User: The target is a transcriptional regulator from Bacteroidota, possibly just one domain of it: MKAVFIIFNQAITNKVEKALELAQIKGFSKWNEMVGAGSNEGEPHLGTHVWPSLNSGIFTVLEDEKVKTLLNLIEQINNIAEAQGIHAFVWNIETMV

The starting binder is a nanobody, numbered sequentially along its chain: EVQLVESGGGLVQPGGSLRLSCAASGSTSGINLRAWYRQAPGKGRELVAGIINDDFLLYADSVKGRFTISRDNAKNTLYLQMNSLRPEDTAVYYCAFKDLRVPPRSGYDYWGQGTLVTVSS

Folding the sequences together gives this model.
Amino acid sequence: MKAVFIIFNQAITNKVEKALELAQIKGFSKWNEMVGAGSNEGEPHLGTHVWPSLNSGIFTVLEDEKVKTLLNLIEQINNIAEAQGIHAFVWNIETMV
Amino acid sequence: EVQLVESGGGLVQPGGSLRLSCAASGSTSGINLRAWYRQAPGKGRELVAGIINDDFLLYADSVKGRFTISRDNAKNTLYLQMNSLRPEDTAVYYCAFKDLRVPPRSGYDYWGQGTLVTVSS
């Protein structure tokens, strides 16, 4: 199982959500109106920066096959819609409840 | 209520072509996501291609450059042109429709019953 976090311009939310549906992803959490940059300053291994414009974030937990499908769709959206700035981050999950 | 009926499947040799159709009956007002999925024996249903609204086309990696999704609004029909077919494209192909703007329920609203495509020499 992997965790996926996607940060994108709030204006393209409907394209990102449709990509989730195409990949048959049912469960996710979404944050809107993300402003400012913000890795926690004391964390050296992964600095996730909030981009300065209004962004949204999506978090979901997926099997590897769905991760590959989702990342492929996001790449196509980036290329076709000129939606520069869709970023996806993927982690392994060691334990879940 | 919308009903989806796929057609155009069949037996074809490797390298051949087929065109699948998905005819929708009933009102499709509000549908803004249309897709083709396939299910090979012993595997889960996987995405083949999708259309967001009328102009944003997305493809699975395995079919890019070989398959083309399109639609005809006047005929309320979704198409999948499949070229350069390979044995691994053998599957039951399904169309699915969804309204993502104001959905009454989650998931795809409508699925077809499927059409079999067999690619074999």

What is the site like?

Expert: It is mostly helical. The target's Leu22, Leu73, Ile77 and Ile80 form a hydrophobic patch, with Lys15, Lys18, Glu21, Asn72 and Gln76 nearby. The nanobody meets it with both CDR loops and framework. All structures and binding outcomes here are computed, with no measured affinities behind them.

User: Taking the starting nanobody as the baseline, what does arginine 105 to glycine do?

Expert: It is predicted to bind worse. This CDR3 arginine has no stable target contact, yet the variant cannot be placed confidently. The contacts don't explain why.

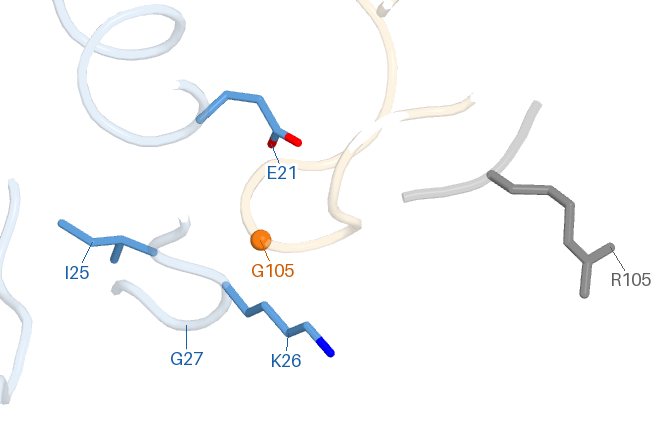
Arginine 105 to glycine, overlaid on the baseline pose near target Glu21 and Lys26, with the old side chain gray, the new orange and target residues blue. Throughout, dashed lines are the polar contacts of just the one model drawn; the text follows the consensus of the predictions, so the two can differ.

User: What about phenylalanine 56 to isoleucine with tyrosine 59 to aspartate?

Expert: That variant is expected to be a much weaker binder. In CDR2, Phe56 rests against target Lys15, Ile77, Ile80 and Ala81, while Tyr59's backbone hydrogen-bonds to target Asn72 and Gln76. No reliable pose remains. Isoleucine may cover less hydrophobic surface, but either edit could be responsible.

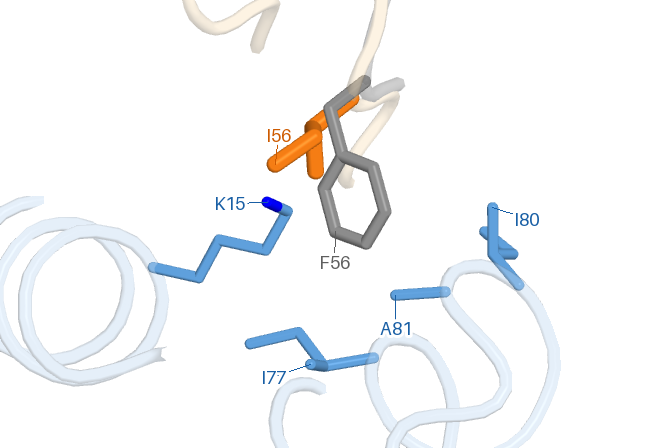
Phenylalanine 56 to isoleucine, overlaid on the baseline pose by target Lys15, Ile77 and Ile80.

User: Isoleucine 52 to leucine with tyrosine 59 to asparagine?

Expert: The pair is predicted to diminish binding sharply. CDR2's Ile52 lies against target Lys18, and the variant's placement is uncertain. Different branching at 52 or loss of the ring at 59 might distort the loop.

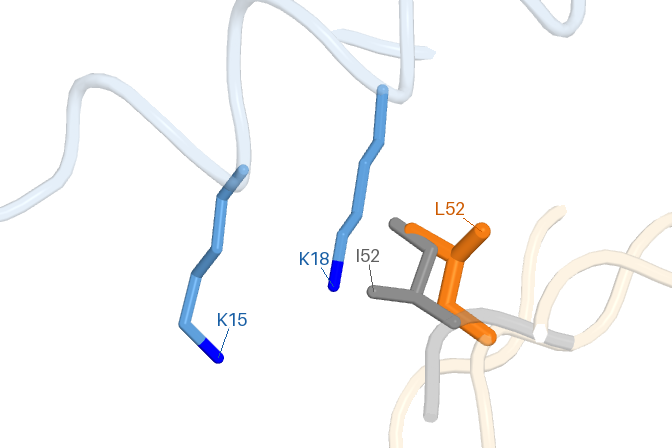
Isoleucine 52 to leucine beside target Lys15 and Lys18.

User: Leucine 57 to alanine with serine 106 to glycine?

Expert: These are predicted to be beneficial, and the variant becomes the baseline. CDR2's Leu57 only grazes target Gln76 and Ile80, and alanine just Gln76. In CDR3, Ser106 has no lasting contact, while glycine brushes target Lys26. The binder's Asn32 gains a backbone hydrogen bond to target Lys18, though Phe56 leaves target Ala81. Smaller residues may let the loops settle differently, but neither edit can be credited alone.

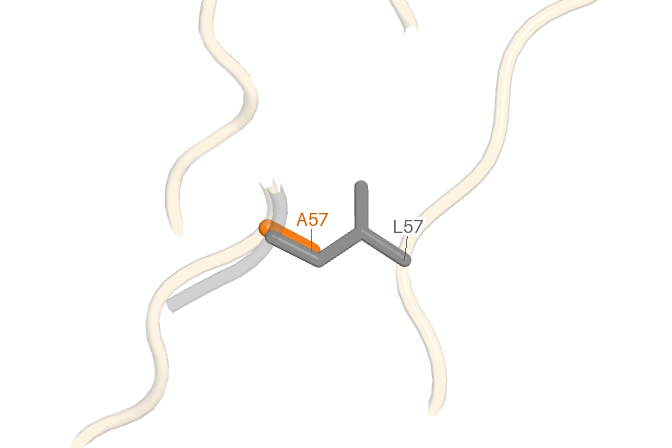
Leucine 57 to alanine, with no target residue close enough to draw.

User: Leucine 58 to methionine with glycine 107 to serine?

Expert: Binding is predicted to be far worse. CDR2's Leu58 nestles against target Leu22, Leu73 and Gln76, and CDR3's Gly107 skims target Glu21 and Lys26. The variant has no dependable pose. Methionine is also hydrophobic, so shape may matter at 58, unless serine is the problem.

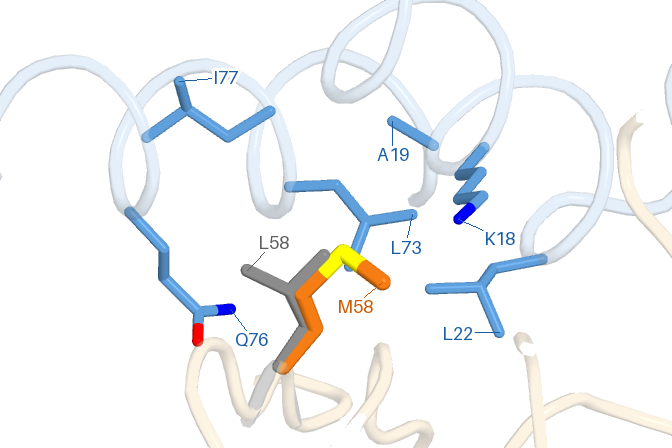
Leucine 58 to methionine, overlaid on the baseline pose near target Leu22, Leu73 and Gln76.

User: Leucine 58 to aspartate with tyrosine 59 to phenylalanine?

Expert: They are predicted to be strongly deleterious, leaving the pose unresolved. Aspartate would put a charge against the target's leucines, which is probably costlier than dropping the hydroxyl from Tyr59, whose hydrogen bonds use its backbone.

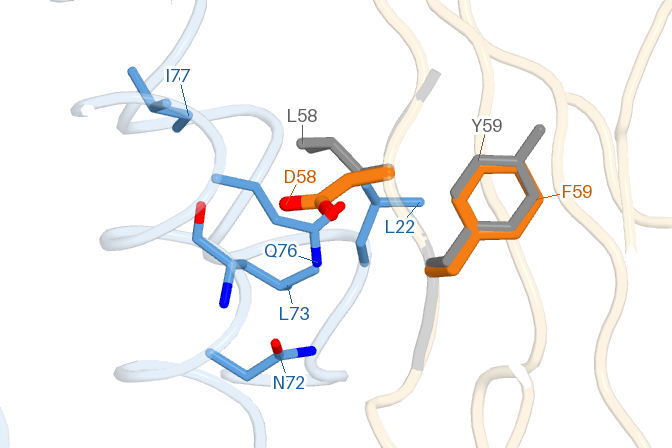
Leucine 58 to aspartate and tyrosine 59 to phenylalanine, overlaid on the baseline pose near target Leu22, Asn72 and Gln76.

User: Glycine 50 to valine with glycine 107 to isoleucine?

Expert: A much weaker binder is expected. CDR2's Gly50 just reaches target Leu22, and Gly107 lies near target Glu21. No convincing pose emerges with these branched side chains, perhaps because one or both lack room.

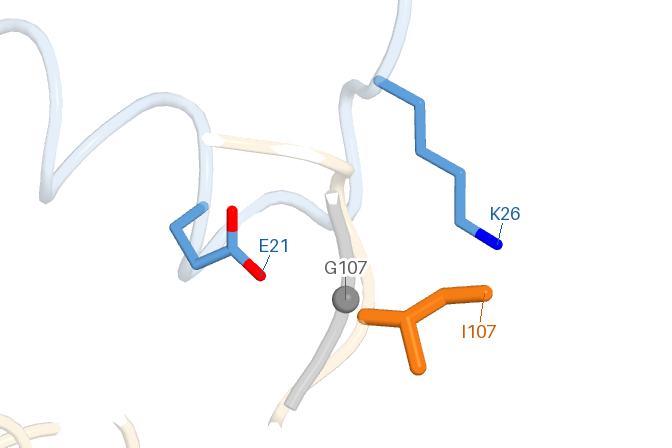
Glycine 107 to isoleucine, overlaid on the baseline pose by target Glu21 and Lys26.

User: Leucine 33 to tyrosine with phenylalanine 56 to leucine?

Expert: This variant is predicted to bind much worse. CDR1's Leu33 sits against target Glu21 and Leu22, Phe56 covers target Ile77 and Ile80, and the new placement is unreliable. Tyrosine may crowd the first spot, or leucine underfill the second.

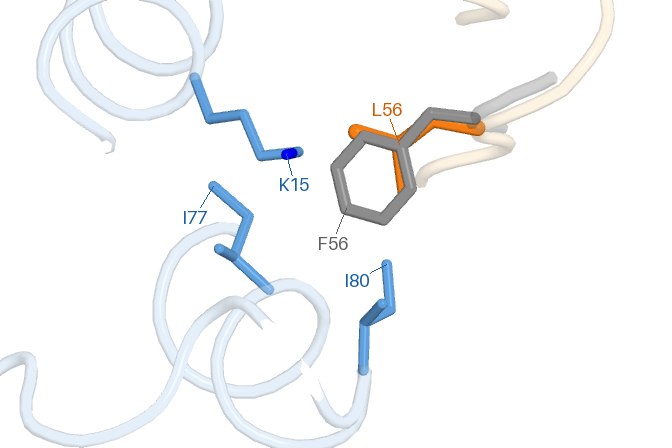
Phenylalanine 56 to leucine beside target Lys15, Ile77 and Ile80.

User: Leucine 100 to tyrosine?

Expert: It is predicted to boost binding, so it joins the baseline. CDR3's Leu100 leans on target Lys18, whereas tyrosine makes no persistent contact. The binder's Leu33 now meets Lys18 and its Asn53 hydrogen-bonds to target Asn14, while Asn32 loses its bond to Lys18. The benefit seems indirect.

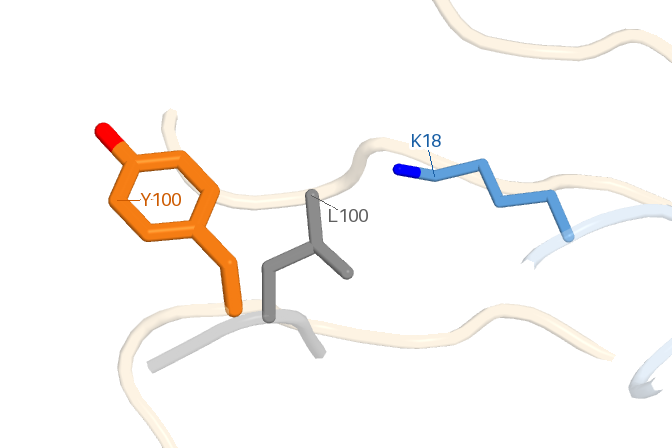
Leucine 100 to tyrosine near target Lys18.

User: Leucine 58 to glutamate?

Expert: This edit alone is predicted to be highly deleterious. Leucine contacts target Leu22, Leu73, Gln76 and Ile77. With glutamate the nanobody adopts another pose, where residue 58 touches target Ile80 and forms a salt bridge with target Lys15. That apparently cannot replace the lost hydrophobic packing.

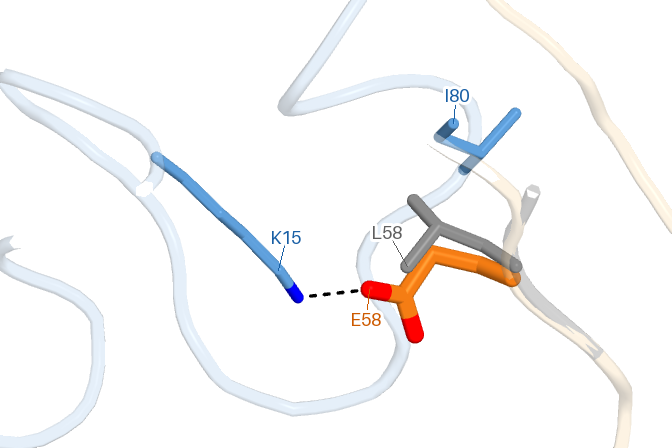
Leucine 58 to glutamate by target Lys15 and Ile80, with the old binder overlaid on the new pose.

User: Asparagine 32 to aspartate with asparagine 53 to aspartate?

Expert: The variant is expected to be a stronger binder and is the new baseline. In CDR1, Asn32 hardly reaches target Lys18, but Asp32 packs against it and forms a salt bridge. In CDR2, Asp53 keeps the hydrogen bond to target Asn14 and also pairs with Lys18. The binder's Gly107 gains a backbone hydrogen bond to target Glu21. Together the edits probably help by complementing the lysine's charge without adding bulk.

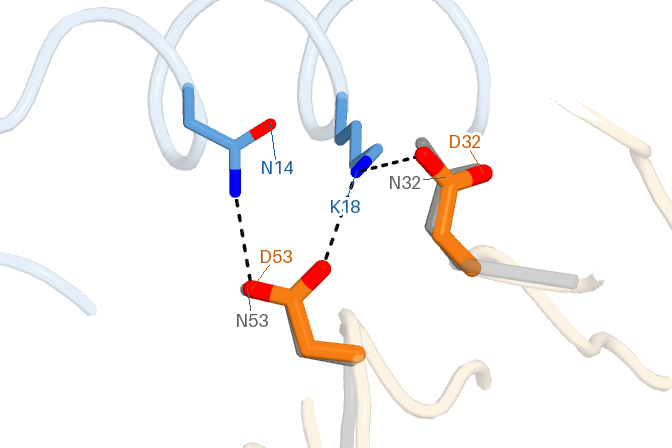
Asparagines 32 and 53 to aspartate beside target Asn14 and Lys18.

User: Glycine 50 to proline with aspartate 53 to tryptophan?

Expert: They are predicted to diminish binding greatly, and no trustworthy pose results. Tryptophan cannot reproduce Asp53's salt bridge to target Lys18, and proline may strain the backbone or crowd target Leu22.

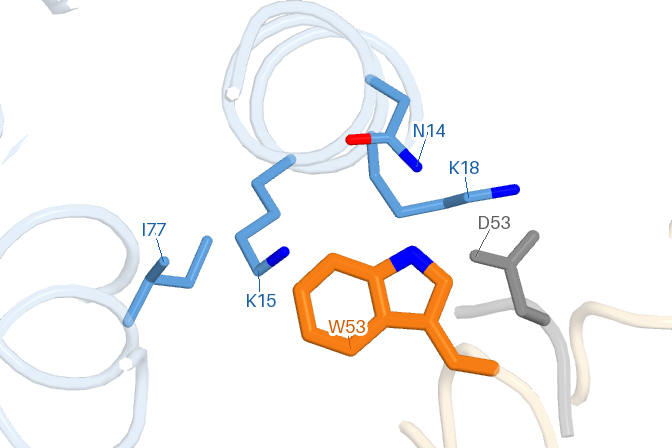
Aspartate 53 to tryptophan near target Asn14, Lys15 and Lys18.

User: Phenylalanine 56 to tryptophan with tyrosine 59 to phenylalanine?

Expert: The pair is predicted to be neutral, so the baseline stays. Trp56 retains target Lys15, Ile77 and Ile80 and adds Ala81, while Phe59 preserves both backbone hydrogen bonds. The binder's Ile52 also reaches target Leu22, and Asp53 pairs with target Lys15, without a net gain. This tolerance points to Asp58 as the earlier problem when paired with Phe59.

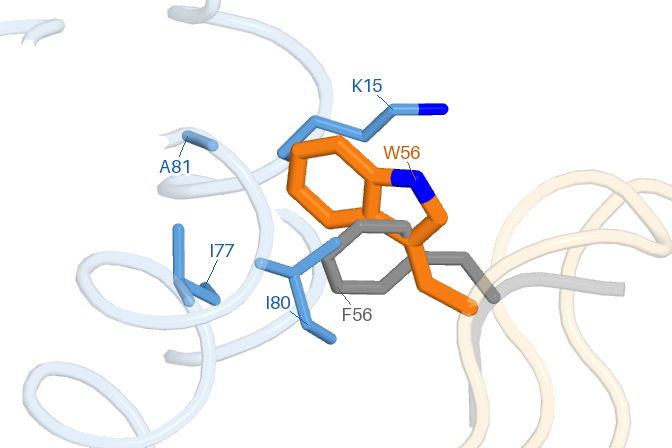
Phenylalanine 56 to tryptophan beside target Lys15, Ile77, Ile80 and Ala81.

User: Aspartate 32 to tyrosine with glycine 107 to asparagine?

Expert: A weaker binder is expected. Tyr32 still touches target Lys18 and hydrogen-bonds to target Glu21, but the salt bridge is gone. Asn107 loses the backbone bond to Glu21 and merely brushes target Gln24. Hydrogen bonds from the binder's Arg45 to target Gln24 and its Asp53 to target Asn14 also disappear. These losses seem to outweigh the new contacts.

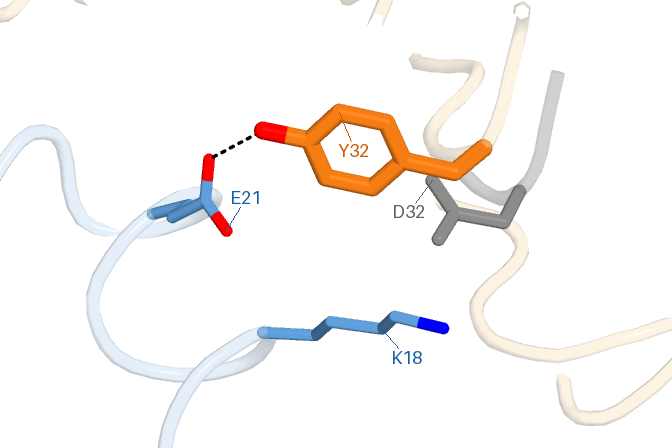
Aspartate 32 to tyrosine beside target Lys18 and Glu21.

User: Glycine 50 to methionine?

Expert: It is predicted to bind far worse, with no well-defined pose. As with valine and proline, there may be too little space beside target Leu22, and here no second edit clouds the result.

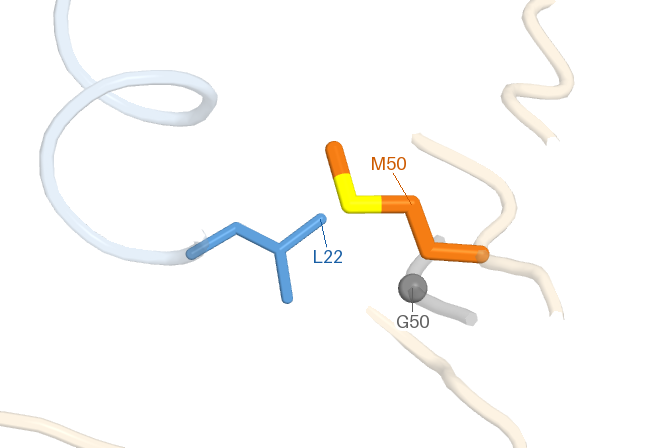
Glycine 50 to methionine near target Leu22.

User: Phenylalanine 56 to tyrosine with tyrosine 108 to phenylalanine?

Expert: Predicted binding is about unchanged, and the baseline stands. Tyr56 keeps phenylalanine's contacts, while CDR3's residue 108 goes from packing against target Glu21 to grazing it and Leu22. The binder's Asp53 and Asp55 gain salt bridges to target Lys15, and Ile52 replaces Leu58 against target Leu22. Gains and losses may cancel.

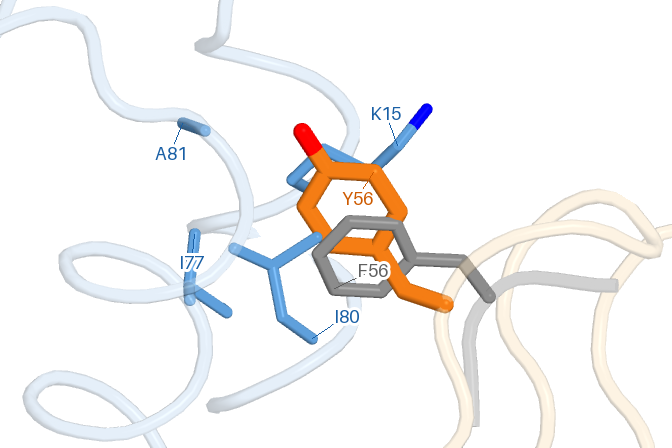
Phenylalanine 56 to tyrosine beside target Lys15, Ile77 and Ile80.

User: Which design comes out best?

Expert: The one carrying Asp32, Asp53, Ala57, Tyr100 and Gly106, which has a confidently modelled interface and is predicted to bind far better than the start: EVQLVESGGGLVQPGGSLRLSCAASGSTSGIDLRAWYRQAPGKGRELVAGIIDDDFALYADSVKGRFTISRDNAKNTLYLQMNSLRPEDTAVYYCAFKDYRVPPRGGYDYWGQGTLVTVSS

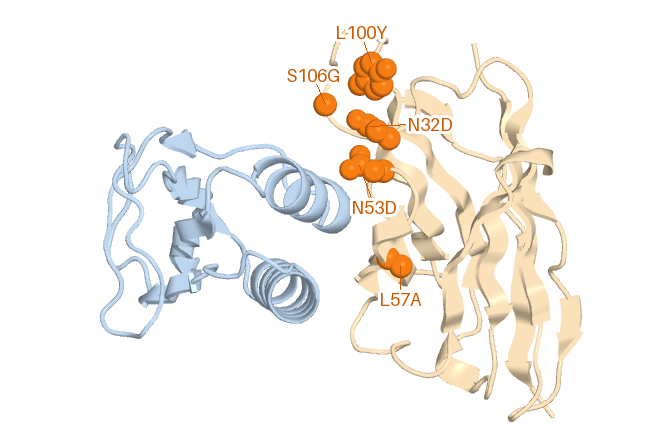
The final complex, target pale blue and binder pale orange, with side chains that differ from the start as orange spheres.

User: What does this target want from a binder?

Expert: The predictions favor hydrophobic packing bordered by matched charges. The binder's Leu33, Leu47 and Leu58 cover target Leu22, with the latter two also reaching Leu73. An aromatic ring at binder position 56 suits target Ile77 and Ile80, and aspartates at 32 and 53 complement target Lys18, which Ile52 also touches.

Hydrogen bonds involving backbone atoms link the binder's Tyr37 to target Leu22, Arg45 to target Gln24, Tyr59 to target Asn72 and Gln76, and Gly107 to target Glu21.

The clearest things to avoid in the binder are an acidic residue at 58, bulk at 50 and glycine at 105. Aliphatic residues at 56, small polar ones at 59 and replacements for Gly107 also look unfavorable, though that evidence comes only from paired edits.